User: The target is NADPH-dependent 7-cyano-7-deazaguanine reductase from Planctomycetota.

Target sequence: MEKSKLSDSNHFRELLEVFENPSPTRNFTIQHHCPEFTSVCPKTGQPDYGTIIFTYVPDELCVELKSLKMYLQRFRNEGIFYEAVTNRIMDDFLAVVKPRQATVESRWTPRGGLNSNIIVQYPDVPLG

Starting antibody Fv, each chain numbered sequentially: VH: QVQLVQSGAEVKKPGASVKVSCKASGYTFIMYFLHWVRQAPGQGLEWMGRIQPNSGRTKYAPRLQDRVTMTRDTSTSTVYMELSSLRSEDTAVYYCARLDTVKPNYWGQGTTVTVSS VL: DVVMTQSPLSLPVTLGQPASISCKSSQSLLRYDRFNMLNWFQQRPGQSPRRLIYEGSNRASGVPDRFSGSGSGTDFTLKISRVEAEDVGVYYCMQNLQLPYTFGQGTRLEIK

The predicted pose of the binder on its target:
């Protein structure tokens, strides 16, 4: 019997691949729109649909796009709220890609006349 | 299966140079840094440097920067570490390794280099 | 350079009992104020090192759950809940926050 791992979210980040930034002496912005994201609503068990948008200034590394697709697909059966998944994706991105700055935004299809956008950024928004 | 296979043991005299090879297989060679770490007999581990095989870019430990050179041959998926002006304190086992932050780590079997008169 | 200090340097333990190893860094190892860039390695006699823990507390794939890491910033601990005979070897902490990567002096674990 295989033992279950605590903190399963850290396991997903192992799917992300990177390649060397070709122009490390210039600050430039990369944006990836990932429109076919899905996860599972923890309350209803139904799919949630959205777009994940990565915006970052690379340091040494850039994210490899095939692996990013595979990483995002791993969430398709994950029961997780919008707020939690967006923050988890940011943490995984930071841990692997190590950018100078980044934003992860999720935009979700409407439900009950509401739509939601969740924005997580590094550096954090200052409180005060 | 990821494997890092190193060249065999070397015996050298002080003042000579040594070049150790590390052949990688089982993964996309150019996508990952390869690091070199050494261990003197009965001692701990010392990081020596790393190379990015795609670009050939290197970073070396400051203590060794004047004596160490790392290169690669992408056609054979092989990284080389050369240490010049050898001294008796360079006697050690030399490891190549993938030391990724999140992804699994992999180590070569080690190469013993003995520096003696 | 970031200095890594382990204690104890020698750790005799009775089979089946817990073991604990301390590692302290000369500066905070937090990246992004979130990730402790601290690793634990095990080196069994005659073998290459093997990573047990990354980011301070995450077990590497294939590592038994009797190994756990804790701590943050500058103070870190590796624990083995019940020492087994196969755990004999030297344990190293390593920081990968900045180059050069640096290791602790090692802790030799032995069954007494």

Model: All structures and binding effects here are computed, not measured, and may be mistaken.

User: Is VH R50K/S55K/V102E with VL Y32Q enhancing, neutral or detrimental for affinity?

Model: Predicted to be strongly detrimental. In the starting design, VH Arg50 pairs with target Glu60, VH Ser55 hydrogen-bonds to target Glu20, and VH Val102 and VL Tyr32 cover partly nonpolar surfaces. The variant cannot be placed reliably, so no single substitution can be blamed. The starting design remains the parent sequence.

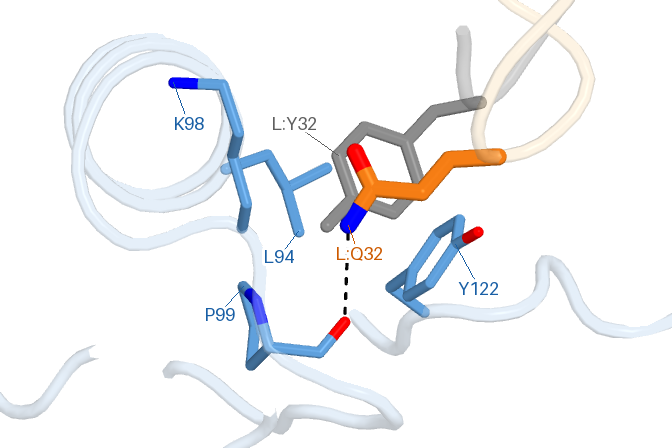
VL Y32Q, with the old side chain gray, the new one orange, and target Leu94, Lys98, Pro99 and Tyr122 blue. Each close-up shows one of several predicted models, with close polar atoms joined by dashes; some don't hold up in repeat predictions, and the text doesn't count them.

User: Is binding gained or reduced with VH M31V/R50D/V102K plus VL S61D?

Model: Greatly reduced in the prediction, again without a trustworthy bound structure. An aspartate at VH 50 might repel target Glu60, and a lysine at VH 102 would bring charge against target Ala95 and Val96, but both explanations are inferences.

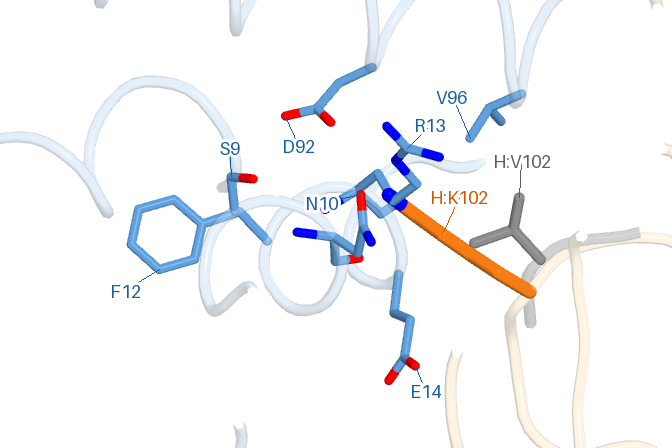
VH V102K overlaid on the parent's pose, with target Arg13, Glu14, Asp92 and Val96 among the residues drawn.

User: Suppose someone swaps in VH R50G and VL R31F. Is that an upgrade?

Model: No, more of a predicted wash, so the parent sequence stays. VH Gly50 gives up the salt bridge to target Glu60, but VH Lys59 forms one instead, which may compensate. VL Phe31 rests against target Lys98, as the arginine does.

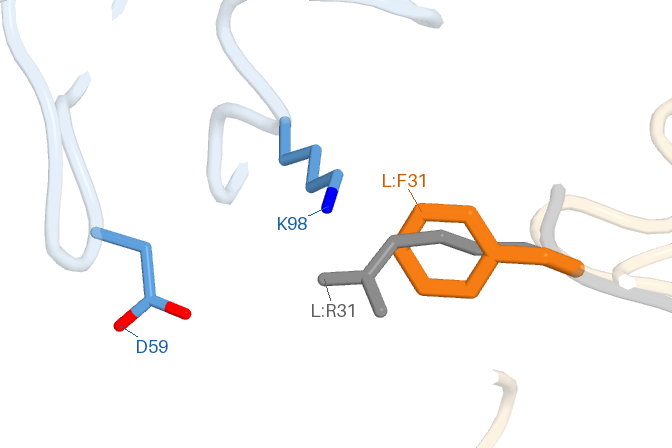
VL R31F with target Asp59 and Lys98.

User: Is the VH M31K/V102I variant a poorer binder than the parent sequence?

Model: No, it is modelled as a better binder and becomes the parent sequence. VH 31 trades contact with target Glu64 for a salt bridge to Glu17. VH Ile102, a little larger than valine, stays against target Arg13, Ala95 and Val96 but leaves Glu14. Nearby, VH Tyr32 loses its hydrogen bond to target Glu17, and VH Lys103 shifts its hydrogen bond from the backbone of target Glu14 to that of Leu16. Either substitution could account for the gain.

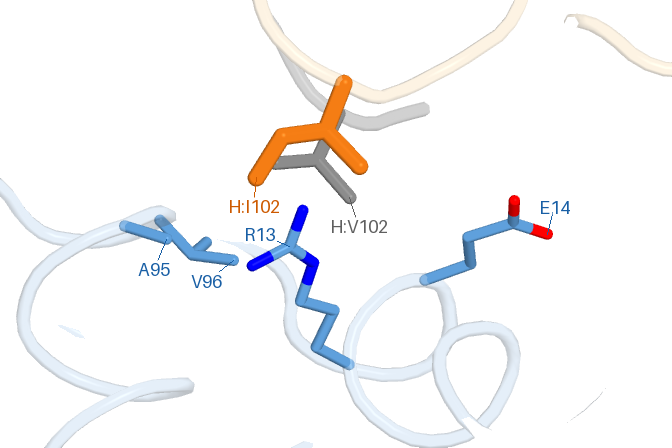
VH V102I with target Arg13, Glu14, Ala95 and Val96.

User: What is the expected binding outcome of VL R31E?

Model: Likely improved, and it is carried forward. VL Arg31 holds a positive charge close to target Lys98, whereas glutamate forms a salt bridge with it. As the only substitution in this step, it earns the credit, probably by turning repulsion into attraction.

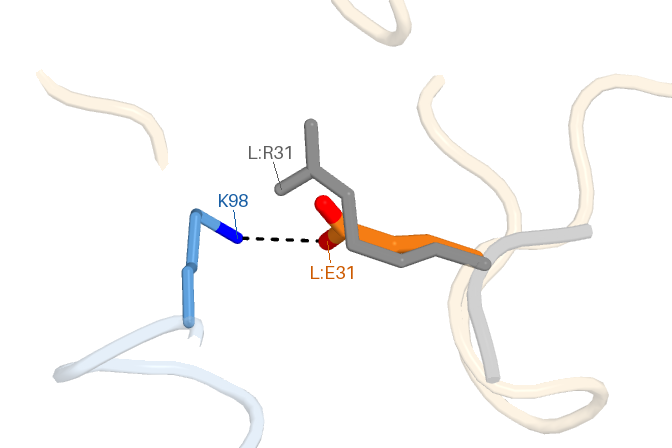
VL R31E with target Lys98.

User: Classify VH R57N with VL E55W: enhancing, neutral or detrimental?

Model: Severely detrimental, as computed. VH Arg57 forms a salt bridge with target Glu20 and lies against Pro24, while the shorter asparagine offers only a hydrogen bond to that glutamate. VL Trp55 contacts target Arg13 and Ala95 but loses the salt bridge to Arg13. Giving up these charge pairs plausibly costs more than the new contacts return.

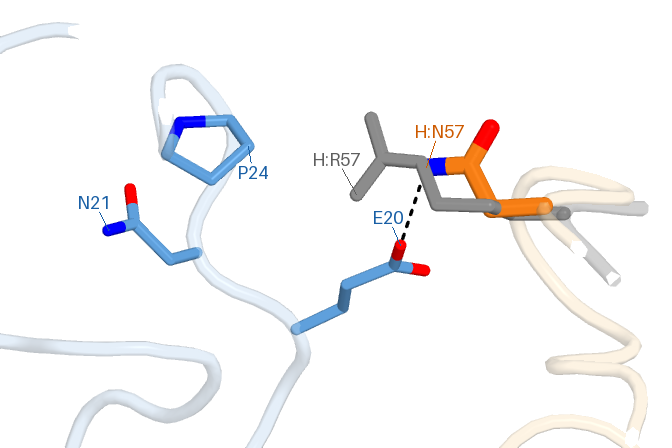
VH R57N with target Glu20, Asn21 and Pro24.

User: Is binding gained or reduced with VH I30T/N54S?

Model: Neither; it is predicted to be about unchanged, and the pair is not kept. VH 30 has no lasting contact with the target as either residue, and VH 54 goes from none to merely grazing target Glu20.

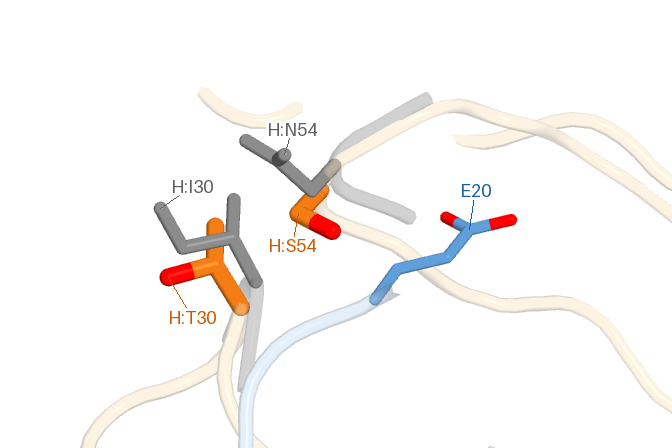
VH I30T/N54S with target Glu20.

User: Would swapping in VL Y32V/R34F be an upgrade?

Model: No, a large predicted downgrade, with no dependable placement on the target. VL Tyr32 nestles against target Leu94, Lys98 and Tyr122 and hydrogen-bonds to the backbone of Lys98 and Pro99, while VL Arg34 pairs with target Asp91. Valine lacks the ring and hydroxyl, and phenylalanine lacks the charge, so either loss could matter.

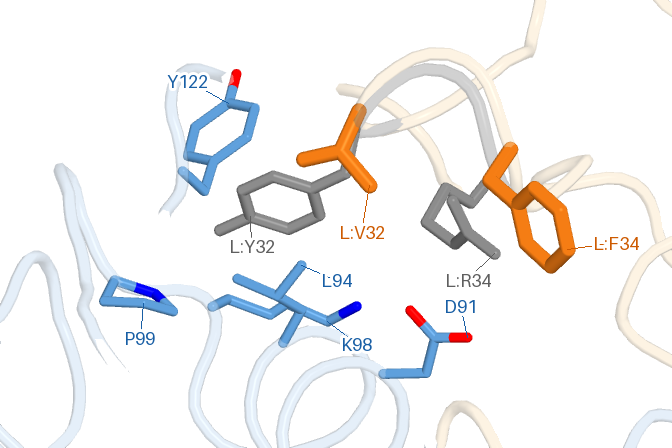
VL Y32V/R34F overlaid on the parent's pose, with target Asp91, Leu94, Lys98, Pro99 and Tyr122.

User: Does VH Q52F with VL M37Q make a poorer binder than the parent sequence?

Model: No, a roughly equivalent one by prediction, and it is not adopted. VH Phe52 leans on target Glu20 just as glutamine does, and VL 37 only brushes target Lys98 either way.

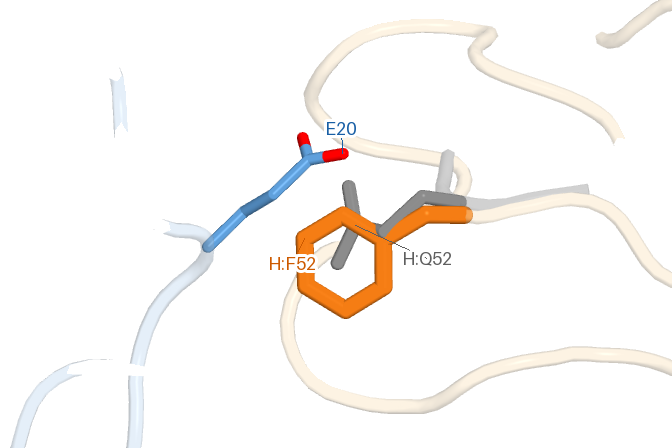
VH Q52F with target Glu20.

User: Report the expected outcome of VH Q52F/D100E with VL E31R/D33G.

Model: Likely impaired relative to the parent sequence. VL Arg31 again sets a like charge beside target Lys98 in place of a salt bridge. That is the probable cause, since it undoes a substitution that helps on its own. VH 52 still contacts target Glu20, and VH 100 and VL 33 stay out of steady contact. Elsewhere, VH Thr101 gains a hydrogen bond to target Lys98 and VH Lys103 loses contact with target Glu14.

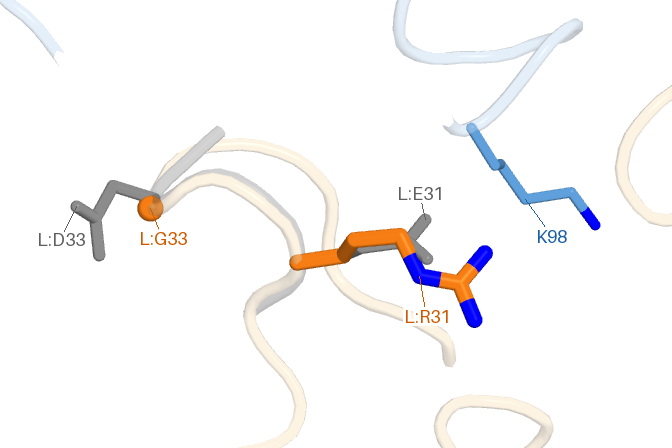
VL E31R/D33G with target Lys98.

User: Is VL E55G enhancing, neutral or detrimental?

Model: Highly detrimental in the prediction. Glycine removes the side chain that pairs with target Arg13, and no convincing complex emerges. This step isolates VL Glu55 as important, most likely for its salt bridge, although glycine may also loosen the loop.

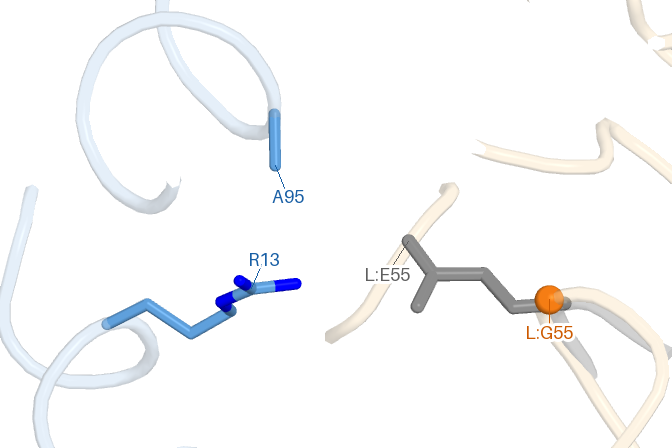
VL E55G with target Arg13 and Ala95.

User: Is binding gained or reduced with VH F33Q/Q52F/N54S/T101S?

Model: Gained, as modelled, and this becomes the parent sequence. VH Phe52 now reaches target Glu60 and Leu61 as well as Glu20, and VH Ser54 adds a hydrogen bond to target Glu20. VH Gln33 newly skims target Leu61, while VH 101 keeps only faint contact with target Ala95 and Lys98. VH Q52F and N54S bring no gain in their earlier combinations, so context seems to matter. Replacing VH Phe33 may give the new ring room, but no variant tests that separately.

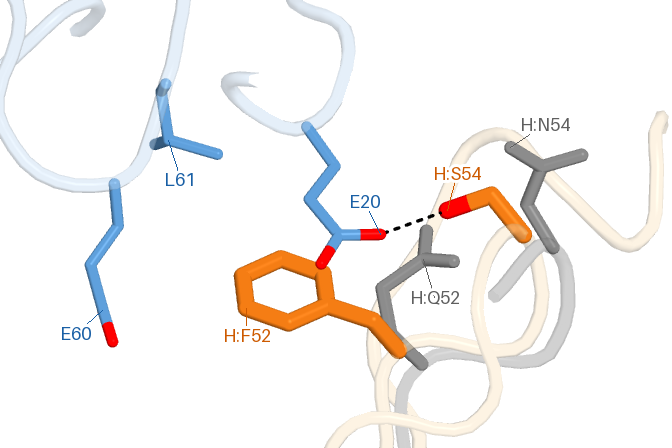
VH Q52F/N54S with target Glu20, Glu60 and Leu61.

User: Suppose VH K31M/D100E/N105Q and VL A60D go in. Is that an upgrade?

Model: No, the expected result is a wash, so the parent sequence stands. VH Met31 exchanges the salt bridge to target Glu17 for contact with Phe19 and Glu64, and the other substituted positions do not engage the target. Lysine therefore looks dispensable at VH 31, hinting that VH V102I contributes to their earlier joint gain.

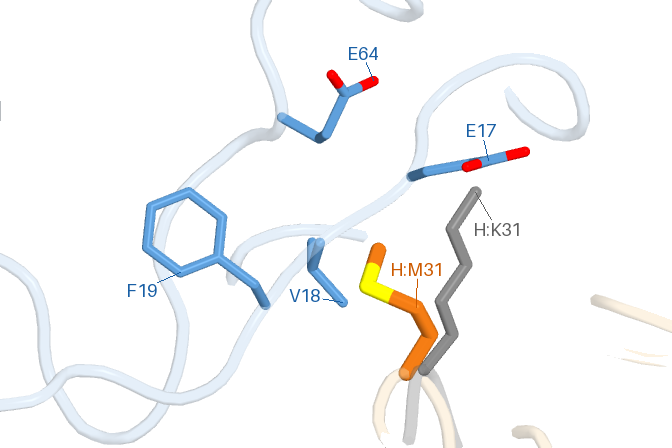
VH K31M with target Glu17, Val18, Phe19 and Glu64.

User: Is the variant with VH R57M/K59N/K103V and VL M37Q a poorer binder?

Model: Yes, it is predicted to be far poorer. VH Met57 loses arginine's salt bridge to target Glu20, its hydrogen bonds to the backbone of Asn21 and Pro22, and its contact with Pro24. VH Val103 loses the hydrogen bond to the backbone of target Leu16 and scarcely meets Glu14. VH 59 drops a faint contact with target Glu60, VH Phe52 comes away from target Glu60 and Leu61, and VL 37 remains marginal. Removing positive charges facing an acidic surface is a plausible cause, though their shares cannot be separated.

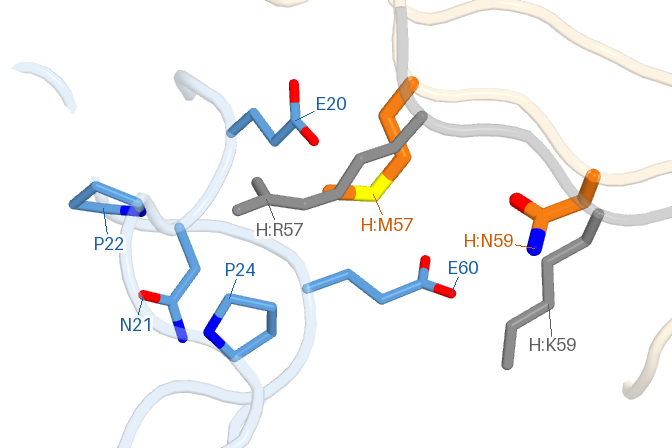
VH R57M/K59N with target Glu20, Asn21, Pro22, Pro24 and Glu60.

User: Which design comes out best?

Model: The one carrying VH M31K/F33Q/Q52F/N54S/T101S/V102I and VL R31E, which is predicted to bind far better than the start.

Final sequence: VH: QVQLVQSGAEVKKPGASVKVSCKASGYTFIKYQLHWVRQAPGQGLEWMGRIFPSSGRTKYAPRLQDRVTMTRDTSTSTVYMELSSLRSEDTAVYYCARLDSIKPNYWGQGTTVTVSS VL: DVVMTQSPLSLPVTLGQPASISCKSSQSLLEYDRFNMLNWFQQRPGQSPRRLIYEGSNRASGVPDRFSGSGSGTDFTLKISRVEAEDVGVYYCMQNLQLPYTFGQGTRLEIK

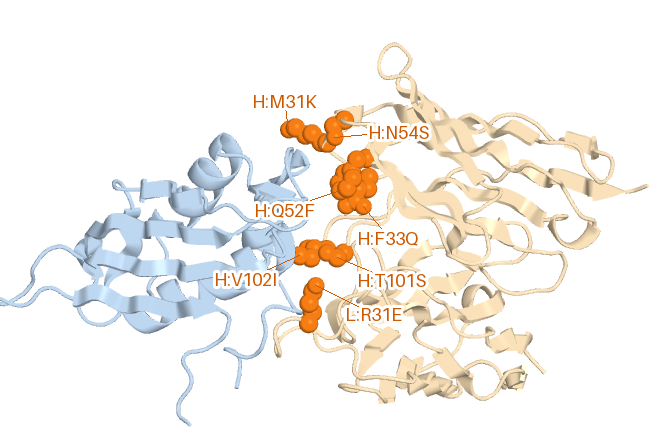
The final complex, with the target pale blue, the binder pale orange and side chains that differ from the start as orange spheres.

User: What does this target want from a binder?

Model: The predictions favor matched charges, most clearly glutamates at VL 31 and VL 55, facing target Lys98 and Arg13. On evidence from combined substitutions only, they also favor arginines at VH 57 and VL 34 for target Glu20 and Asp91, and lysine at VH 103 for the target's backbone.

For close packing, they favor tyrosine at VL 32 and a branched nonpolar residue such as isoleucine at VH 102. These join the unvaried VL Phe35 around target Leu94, Ala95 and Val96. VH Phe52 and Ser54 suit the region around target Glu20 when accompanied by VH Gln33 and Ser101. VH 31 accepts lysine or methionine, and VH Arg50 appears replaceable when a neighbor takes over its salt bridge.

They disfavor positive charge beside target Lys98 and the removal of VL Glu55. Designs that put a charge at VH 102, replace the ring of VL Tyr32 or neutralize VH Arg57 also fare badly, each alongside other substitutions.